Mutations in an antibody Fv against a bacterial DUF951 domain-containing protein

Target, DUF951 domain-containing protein: MKMKYKVNDIVTLKKGHPCGENKWEILRTGADIKLKCLGCDKIVWLTRLEFNKRIRKIQDKNGKFVSIVHYEPEDDE

Starting Fv, numbered sequentially along each chain: VH: EVQLVQSGAEVKKPGSSVKVSCKASGGSFRRSAFSWVRQAPGQGLEWMGVIITVNGDTNYAQKFQGRVTITADESTSTAYMELSSLRSEDTAVYYCARYGARPPDDYSWGQGTLVTVSS VL: NFMLTQPHSVSESPGKTVTISCTRSSGNIRGSSLQWYQQRPGSAPTTVIYEFDKRQSGVPDRFSGSIDSSSNSASLTISGLKTEDEADYYCQSFEFFEYIVVFGGGTKLTVL

A model of the two together, with the target as the first chain:
């Protein structure tokens, strides 16, 4: 799978956190993905494989959450 | 401080169902996860399932899938666990355990409910 | 799902230090929260440590928690052991991406 996400992207996962939030900031991308819940600031780490199975939507440049399946990253810097 | 008070002990016949309640007080019922955990005599803690109160989502341990139903009633701040098709092996103390998901985090246990299944 | 493995029993003398391990079988130990519960005979469990290393209110500071990422494990350490610490201890993970709860098998601590 081509990498579609980067550090500081905001994503949603398959299920929301018990605090009621389902927005996660990516803090690190590597062998493991470091995530912060934007509702309660909890930090969790998933393997890249586990994270790729759970990610559903990603926030685009306009702040709208779109499906990761159809998302095309815009930064070809 | 959140306190969890469970319903009283029950004696049940094989093939019947039991529904145990867990009333939360002293904190927010919403934004919580309630697990049900049982402990047979002399045994360790066995997780049965969880409910996320903010959205009602549940997940059940595979062993209990199809026999257990976990619900929550925000208006009464009460979580419930119902176990059907009871057998003698279901004799255990049943606990509710709560995770309050907003800081300061709050992890609490109910006092336990003895359910005895006998002929 | 993953498993959490604890030693079946540990023992140590009063005043000494004991460490109880909790090893996760697959995935990252940090992919879930991890709690430590104490259960005395005939009583409900009580929370000692939550989120790896945070003490529940009212728990003495001689109880501490830690992570060893290289062994994919967490540990409960009890220093200045007292006879009242004799109990069963359980680690428990809550993975909230799939709402999975896993308990370790429990460790019987004997203080002799």
């Amino acid at each position: 799978m081509k990498m579609k996400y980067k550090v500081n992207d905001i994503v949603t996962l398959k299920k929301g956190h018990p605090c009621g939030e389902n927005k996660w900031e990516i803090l690190r991308t590597g062998a493991d993905i470091k995530l912060k819940c934007l509702g309660c600031d909890k930090i969790v780490w998933l393997t890249r494989l586990e994270f790729n199975k759970r990610i559903r939507k990603i926030q685009d440049k306009n702040g709208k959450f779109v499906s990761i399946v159809h998302y095309e990253p815009e930064d070809d810097e | 401080e959140v306190q969890l008070v469970q319903s009283g002990a029950e004696v049940k016949k094989p093939g019947s169902s039991v529904k145990v309640s867990c009333k939360a007080s002293g904190g927010s019922f919403r934004r919580s996860a309630f697990s049900w955990v049982r402990q047979a005599p002399g045994q360790g803690l066995e997780w049965m399932g969880v409910i996320i109160t903010v959205n009602g989502d549940t997940n059940y341990a595979q062993k209990f899938q199809g026999r257990v139903t976990i619900t929550a009633d925000e208006s009464t701040s009460t979580a419930y666990m119902e176990l059907s098709s009871l057998r003698s092996e279901d004799t255990a103390v049943y606990y509710c355990a709560r995770y309050g998901a907003r800081p300061p985090d709050d992890y609490s246990w109910g006092q336990g409910t003895l359910v005895t299944v006998s002929s | 799902n993953f498993m959490l493995t604890q030693p079946h029993s540990v023992s140590e003398s009063p005043g000494k230090t004991v460490t109880i391990s909790c090893t996760r079988s697959s995935g990252n130990i940090r992919g879930s929260s991890l709690q430590w519960y104490q259960q005395r005979p005939g009583s409900a469990p009580t929370t000692v440590i939550y989120e790896f290393d945070k003490r529940q209110s009212g728990v003495p500071d001689r109880f501490s928690g830690s992570i060893d990422s290289s062994s994919n494990s967490a540990s409960l350490t009890i220093s200045g052991l007292k006879t009242e610490d004799e109990a069963d201890y359980y680690c428990q993970s809550f993975e909230f991406f799939e709402y999975i709860v896993v308990f370790g098998g429990g460790t019987k601590l004997t203080v002799l």

All structures and binding effects here were computed, and none was measured.

1. Heavy-chain R102Q replaced a CDR-H3 arginine that had no stable target contact. Adding it was predicted to leave binding about the same. Gln102 found no steady partner either, which probably explained the indifference. The starting Fv remained the template.

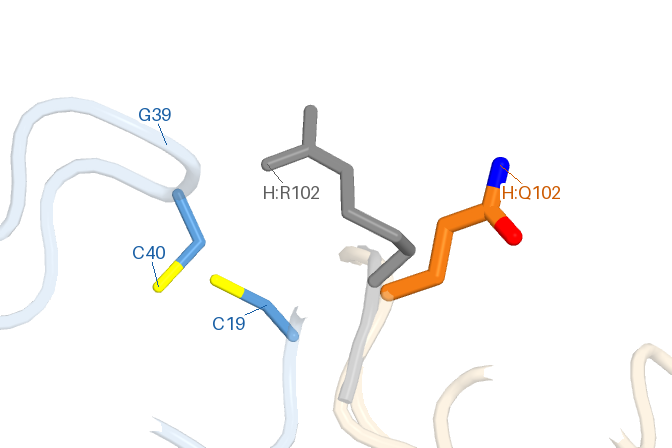
Heavy-chain R102Q, with the old side chain gray, the new one orange, and target Cys19, Gly39 and Cys40 blue. In every panel, a dashed line is a polar contact in that particular model; only those that persist from model to model count as bonds in the text.

2. Light-chain R30T and F96N changed CDR-L1 Arg30, which lay against target Trp45 and hydrogen-bonded to it backbone to backbone, and CDR-L3 Phe96, which touched target His17 and Pro18. Per the model, the pair probably lowered affinity greatly. No reliable bound structure emerged, and neither mutation could be blamed alone.

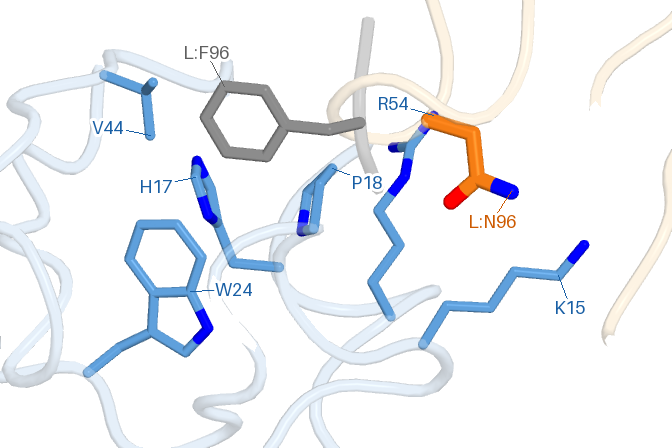
Light-chain F96N overlaid on the template's pose, near target His17, Pro18, Trp24 and Val44.

3. Heavy-chain S32D put a negative charge in CDR-H1, where serine had grazed target Pro18. Predicted binding went down against the template. Asp32 made no lasting contact, and losses elsewhere included heavy-chain Ala101's packing on target Pro18 and light-chain Arg30's backbone bond to target Trp45. The charge may have unsettled the overall fit.

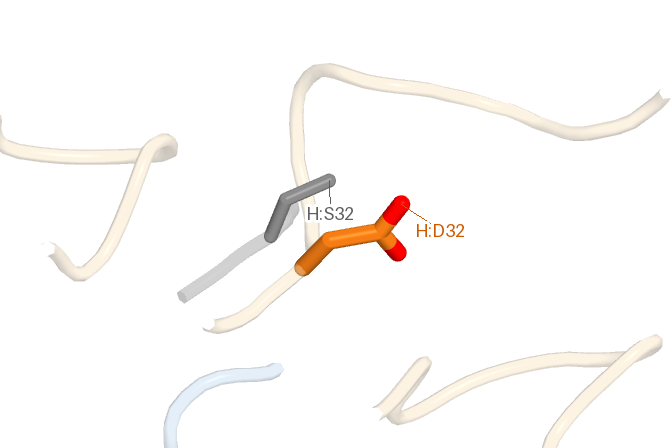
Heavy-chain S32D, with no target residue near enough to draw.

4. Light-chain F96Q exchanged the ring against target His17 and Pro18 for a polar amide. This mutant's computed affinity was far lower than the template's. It could not be placed on the target with confidence, suggesting that position 96 needed a nonpolar side chain.

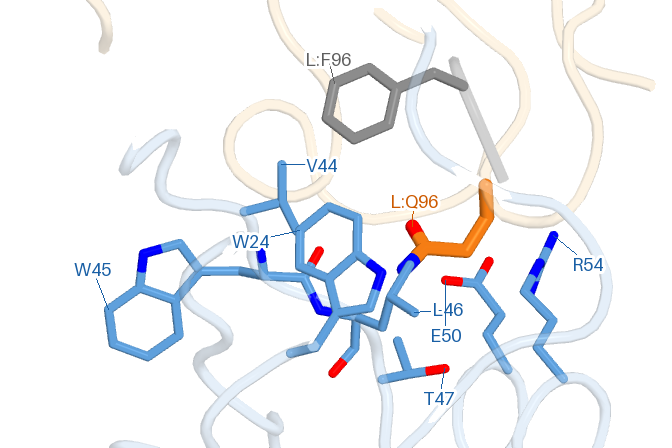
Light-chain F96Q overlaid on the template's pose, near target Trp24, Val44, Trp45 and Leu46.

5. Light-chain E51Q, F96M and F97N came together. CDR-L2 Glu51 had formed a salt bridge with target Lys42, Phe96 had touched target His17 and Pro18, and CDR-L3 Phe97 had nestled among target Leu13, Trp24, Leu35, Val44, Leu46 and Arg54. Adding all three was expected to make binding much weaker. The bound arrangement was uncertain. Lost hydrophobic packing and lost charge pairing were both plausible causes.

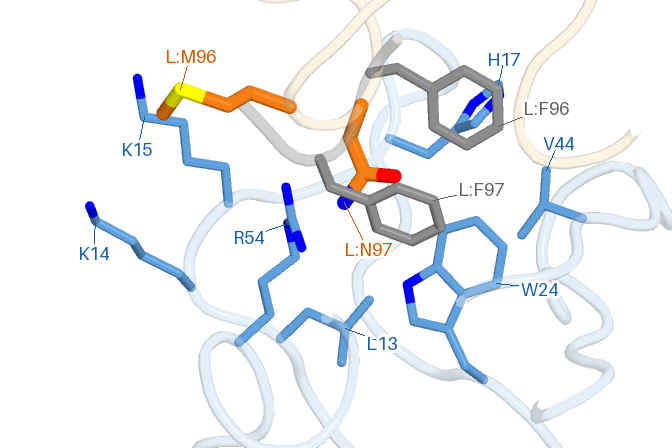
Light-chain F97N and F96M overlaid on the template's pose, near target Leu13, His17, Trp24 and Val44.

6. Light-chain G27A, R30Y and F96S altered a CDR-L1 glycine with no steady contact, the arginine on target Trp45, and the ring on target His17 and Pro18. Per the model, affinity probably fell sharply. No dependable pose was found. A polar residue at 96 was again a suspect, though not isolated here.

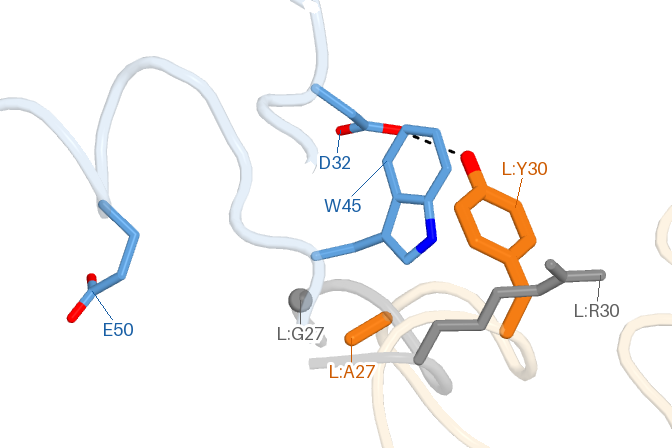
Light-chain R30Y and G27A with target Asp32, Trp45 and Glu50.

7. Light-chain R30V shortened the residue lying along target Trp45. Modelled binding was down relative to the template. Val30 still touched Trp45 but lacked the backbone hydrogen bond, and light-chain Glu95 lost its salt bridge to target Arg54. The branched valine may have pushed the loop out of alignment.

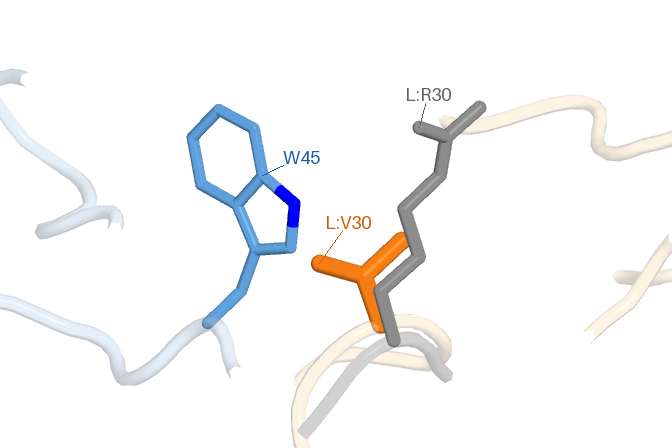
Light-chain R30V with target Trp45.

8. Light-chain F96I put an aliphatic side chain in place of the ring on target His17 and Pro18. Predicted affinity was higher, and this mutant became the template. Ile96 kept both contacts and added target Val44. The pose shifted: light-chain Arg30 gained a salt bridge to target Asp32 and light-chain Tyr99 reached target Pro18, while heavy-chain Arg31 and Ala101 lost contacts around target Pro18 and Cys19. Unlike glutamine, isoleucine preserved the nonpolar surface, and its shape probably fitted better than the ring.

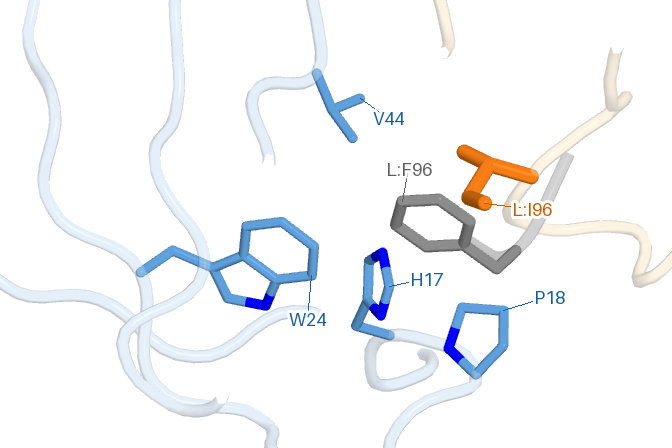
Light-chain F96I with target His17, Pro18, Trp24 and Val44.

9. Light-chain G31W and S33G changed CDR-L1, where Gly31 had shared a backbone hydrogen bond with target Trp45 and Ser33 had no regular partner. Adding the pair was predicted to tighten binding, and both were carried forward. Trp31 kept the bond and lay against target Trp45 and Thr47. Gly33 made no steady contact, and light-chain Glu51 lost its salt bridge to target Lys42. The indole's added packing was a plausible explanation, but neither mutation was tested alone.

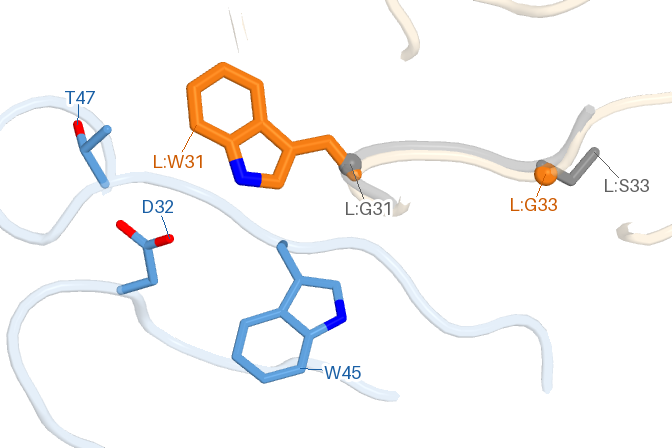
Light-chain G31W and S33G with target Asp32, Trp45 and Thr47.

10. Light-chain W31G, I96F and Y99R restored two starting residues and replaced CDR-L3 Tyr99. Trp31 had covered target Trp45 and Thr47, and Ile96 target His17, Pro18 and Val44. Tyr99 had touched target Lys15, Gly16 and Pro18, hydrogen-bonding to the Gly16 backbone. Per the model, the set probably lowered affinity greatly. Gly31 kept only the backbone bond, Phe96 still packed, and Arg99 sat beside target Lys15. Repulsion between those positive charges may have compounded the reversions.

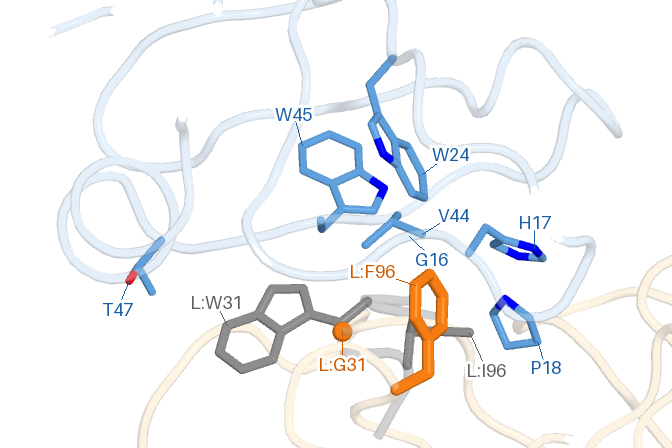
Light-chain I96F and W31G with target His17, Pro18, Val44, Trp45 and Thr47.

11. Light-chain F97R and Y99R replaced the ring in the target's hydrophobic patch around Trp24 and the ring on its Lys15 to Pro18 loop. Computed binding was far down against the template. No trustworthy pose was obtained. The arginines probably suited neither the nonpolar surface nor the positive charges of target Lys15 and Arg54.

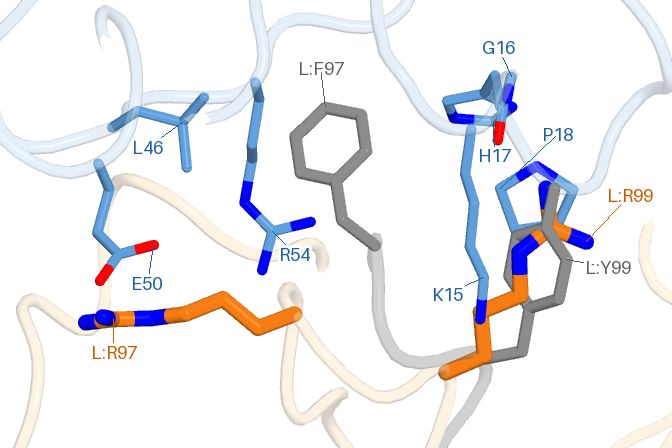
Light-chain F97R and Y99R overlaid on the template's pose, near target Lys15, Pro18, Leu46 and Arg54.

12. Heavy-chain Y99K changed a CDR-H3 residue that by then had no stable contact, while light-chain F97N removed the ring from the hydrophobic patch. This mutant's expected affinity was far below the template's. Its placement was unresolved. Loss of Phe97 was the likelier cause, although the lysine could have contributed.

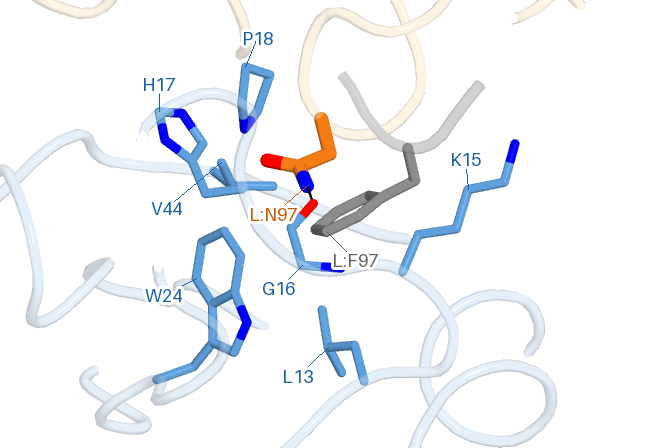
Light-chain F97N with target Leu13, Lys15, Trp24 and Val44.

13. Heavy-chain Y99F, A101G and R102Q altered CDR-H3. In this template Tyr99 had no steady partner, Ala101 only brushed the target, and Arg102 engaged target Cys40 and formed a salt bridge with target Asp41. Adding the three was predicted to make binding tighter, and the mutant became the template. Gln102 hydrogen-bonded to the target Cys19 backbone and rested on Cys19, Gly39 and Cys40, while Phe99 and Gly101 made little contact. Heavy-chain Gly100 gained a backbone bond to target Cys19, and heavy-chain Pro103 met target Cys40. Glycine's flexibility may have let the loop settle closer. R102Q alone had been neutral in the starting Fv, so no single mutation could be credited.

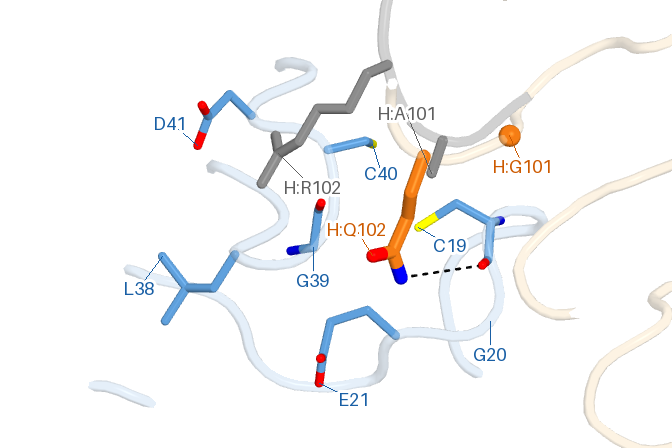
Heavy-chain R102Q and A101G with target Cys19, Gly39, Cys40 and Asp41.

14. Light-chain F97Y added a hydroxyl to the ring seated among target Leu13, Trp24, Val44, Leu46 and Arg54. Per the model, it probably reduced affinity severely. Tyr97 touched target Leu46, Glu50 and Arg54 but left Leu13, Trp24 and Val44, and light-chain Glu98 switched its salt bridge from target Arg54 to Lys15. The patch apparently could not bury a hydroxyl.

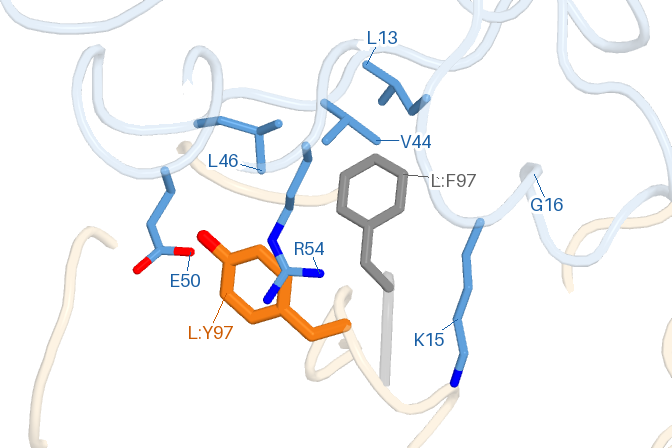
Light-chain F97Y with target Leu13, Val44, Leu46, Glu50 and Arg54.

15. Heavy-chain Q102Y replaced the glutamine on target Cys19, Gly39 and Cys40. Predicted binding went down against the template. Tyr102 merely skimmed Gly39, and the hydrogen bonds from heavy-chain positions 100 and 102 to Cys19 disappeared, as did heavy-chain Asp106's salt bridge to target Lys42. The bulky ring probably displaced the loop, and new contacts from heavy-chain Pro104 did not appear to compensate.

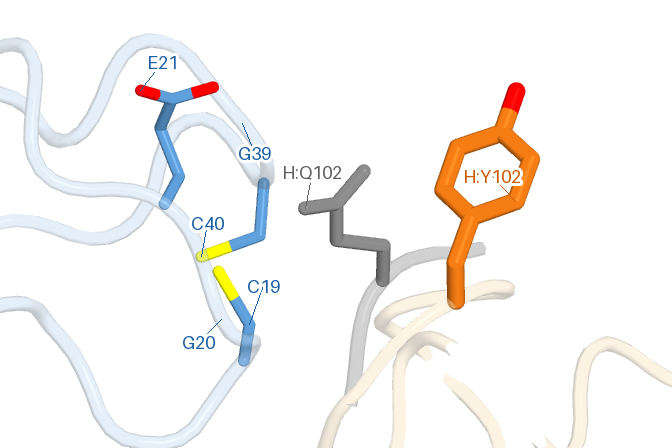
Heavy-chain Q102Y with target Cys19, Gly39 and Cys40.

The best design was mutant 13, predicted to bind far better than the starting Fv. It carried light-chain G31W, S33G and F96I with heavy-chain Y99F, A101G and R102Q.

Final Fv: VH: EVQLVQSGAEVKKPGSSVKVSCKASGGSFRRSAFSWVRQAPGQGLEWMGVIITVNGDTNYAQKFQGRVTITADESTSTAYMELSSLRSEDTAVYYCARFGGQPPDDYSWGQGTLVTVSS VL: NFMLTQPHSVSESPGKTVTISCTRSSGNIRWSGLQWYQQRPGSAPTTVIYEFDKRQSGVPDRFSGSIDSSSNSASLTISGLKTEDEADYYCQSFEIFEYIVVFGGGTKLTVL

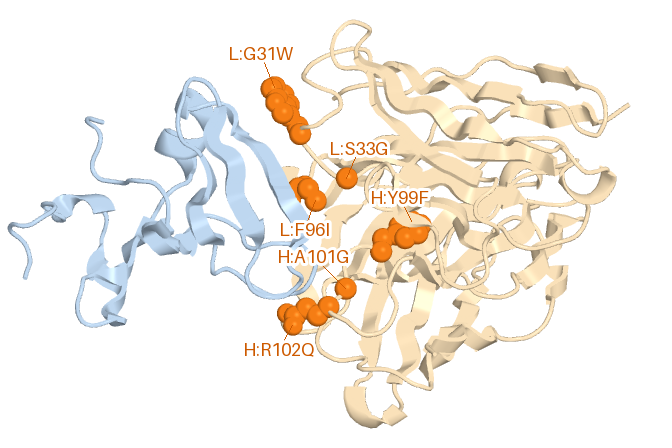
The final complex, with the target pale blue, the binder pale orange, and side chains differing from the start as orange spheres.

The predictions favored a nonpolar CDR-L3, with light-chain Ile96 against target His17, Pro18 and Val44, Phe97 in the patch around target Trp24, and Tyr99 bonded to the target Gly16 backbone. Around target Trp45, they favored light-chain Arg30, paired with target Asp32, and a large aromatic at light-chain 31, introduced alongside Gly33. In the heavy chain, they favored Gly100 and Gln102 hydrogen-bonding to the target Cys19 backbone, with Asp106 and Tyr107 holding target Lys42. They argued against polar residues at light-chain 96 or 97, even tyrosine at 97, and against light-chain Val30, heavy-chain Asp32 and heavy-chain Tyr102. Positive charge near target Lys15 also looked unfavorable, though it was tested only in combination.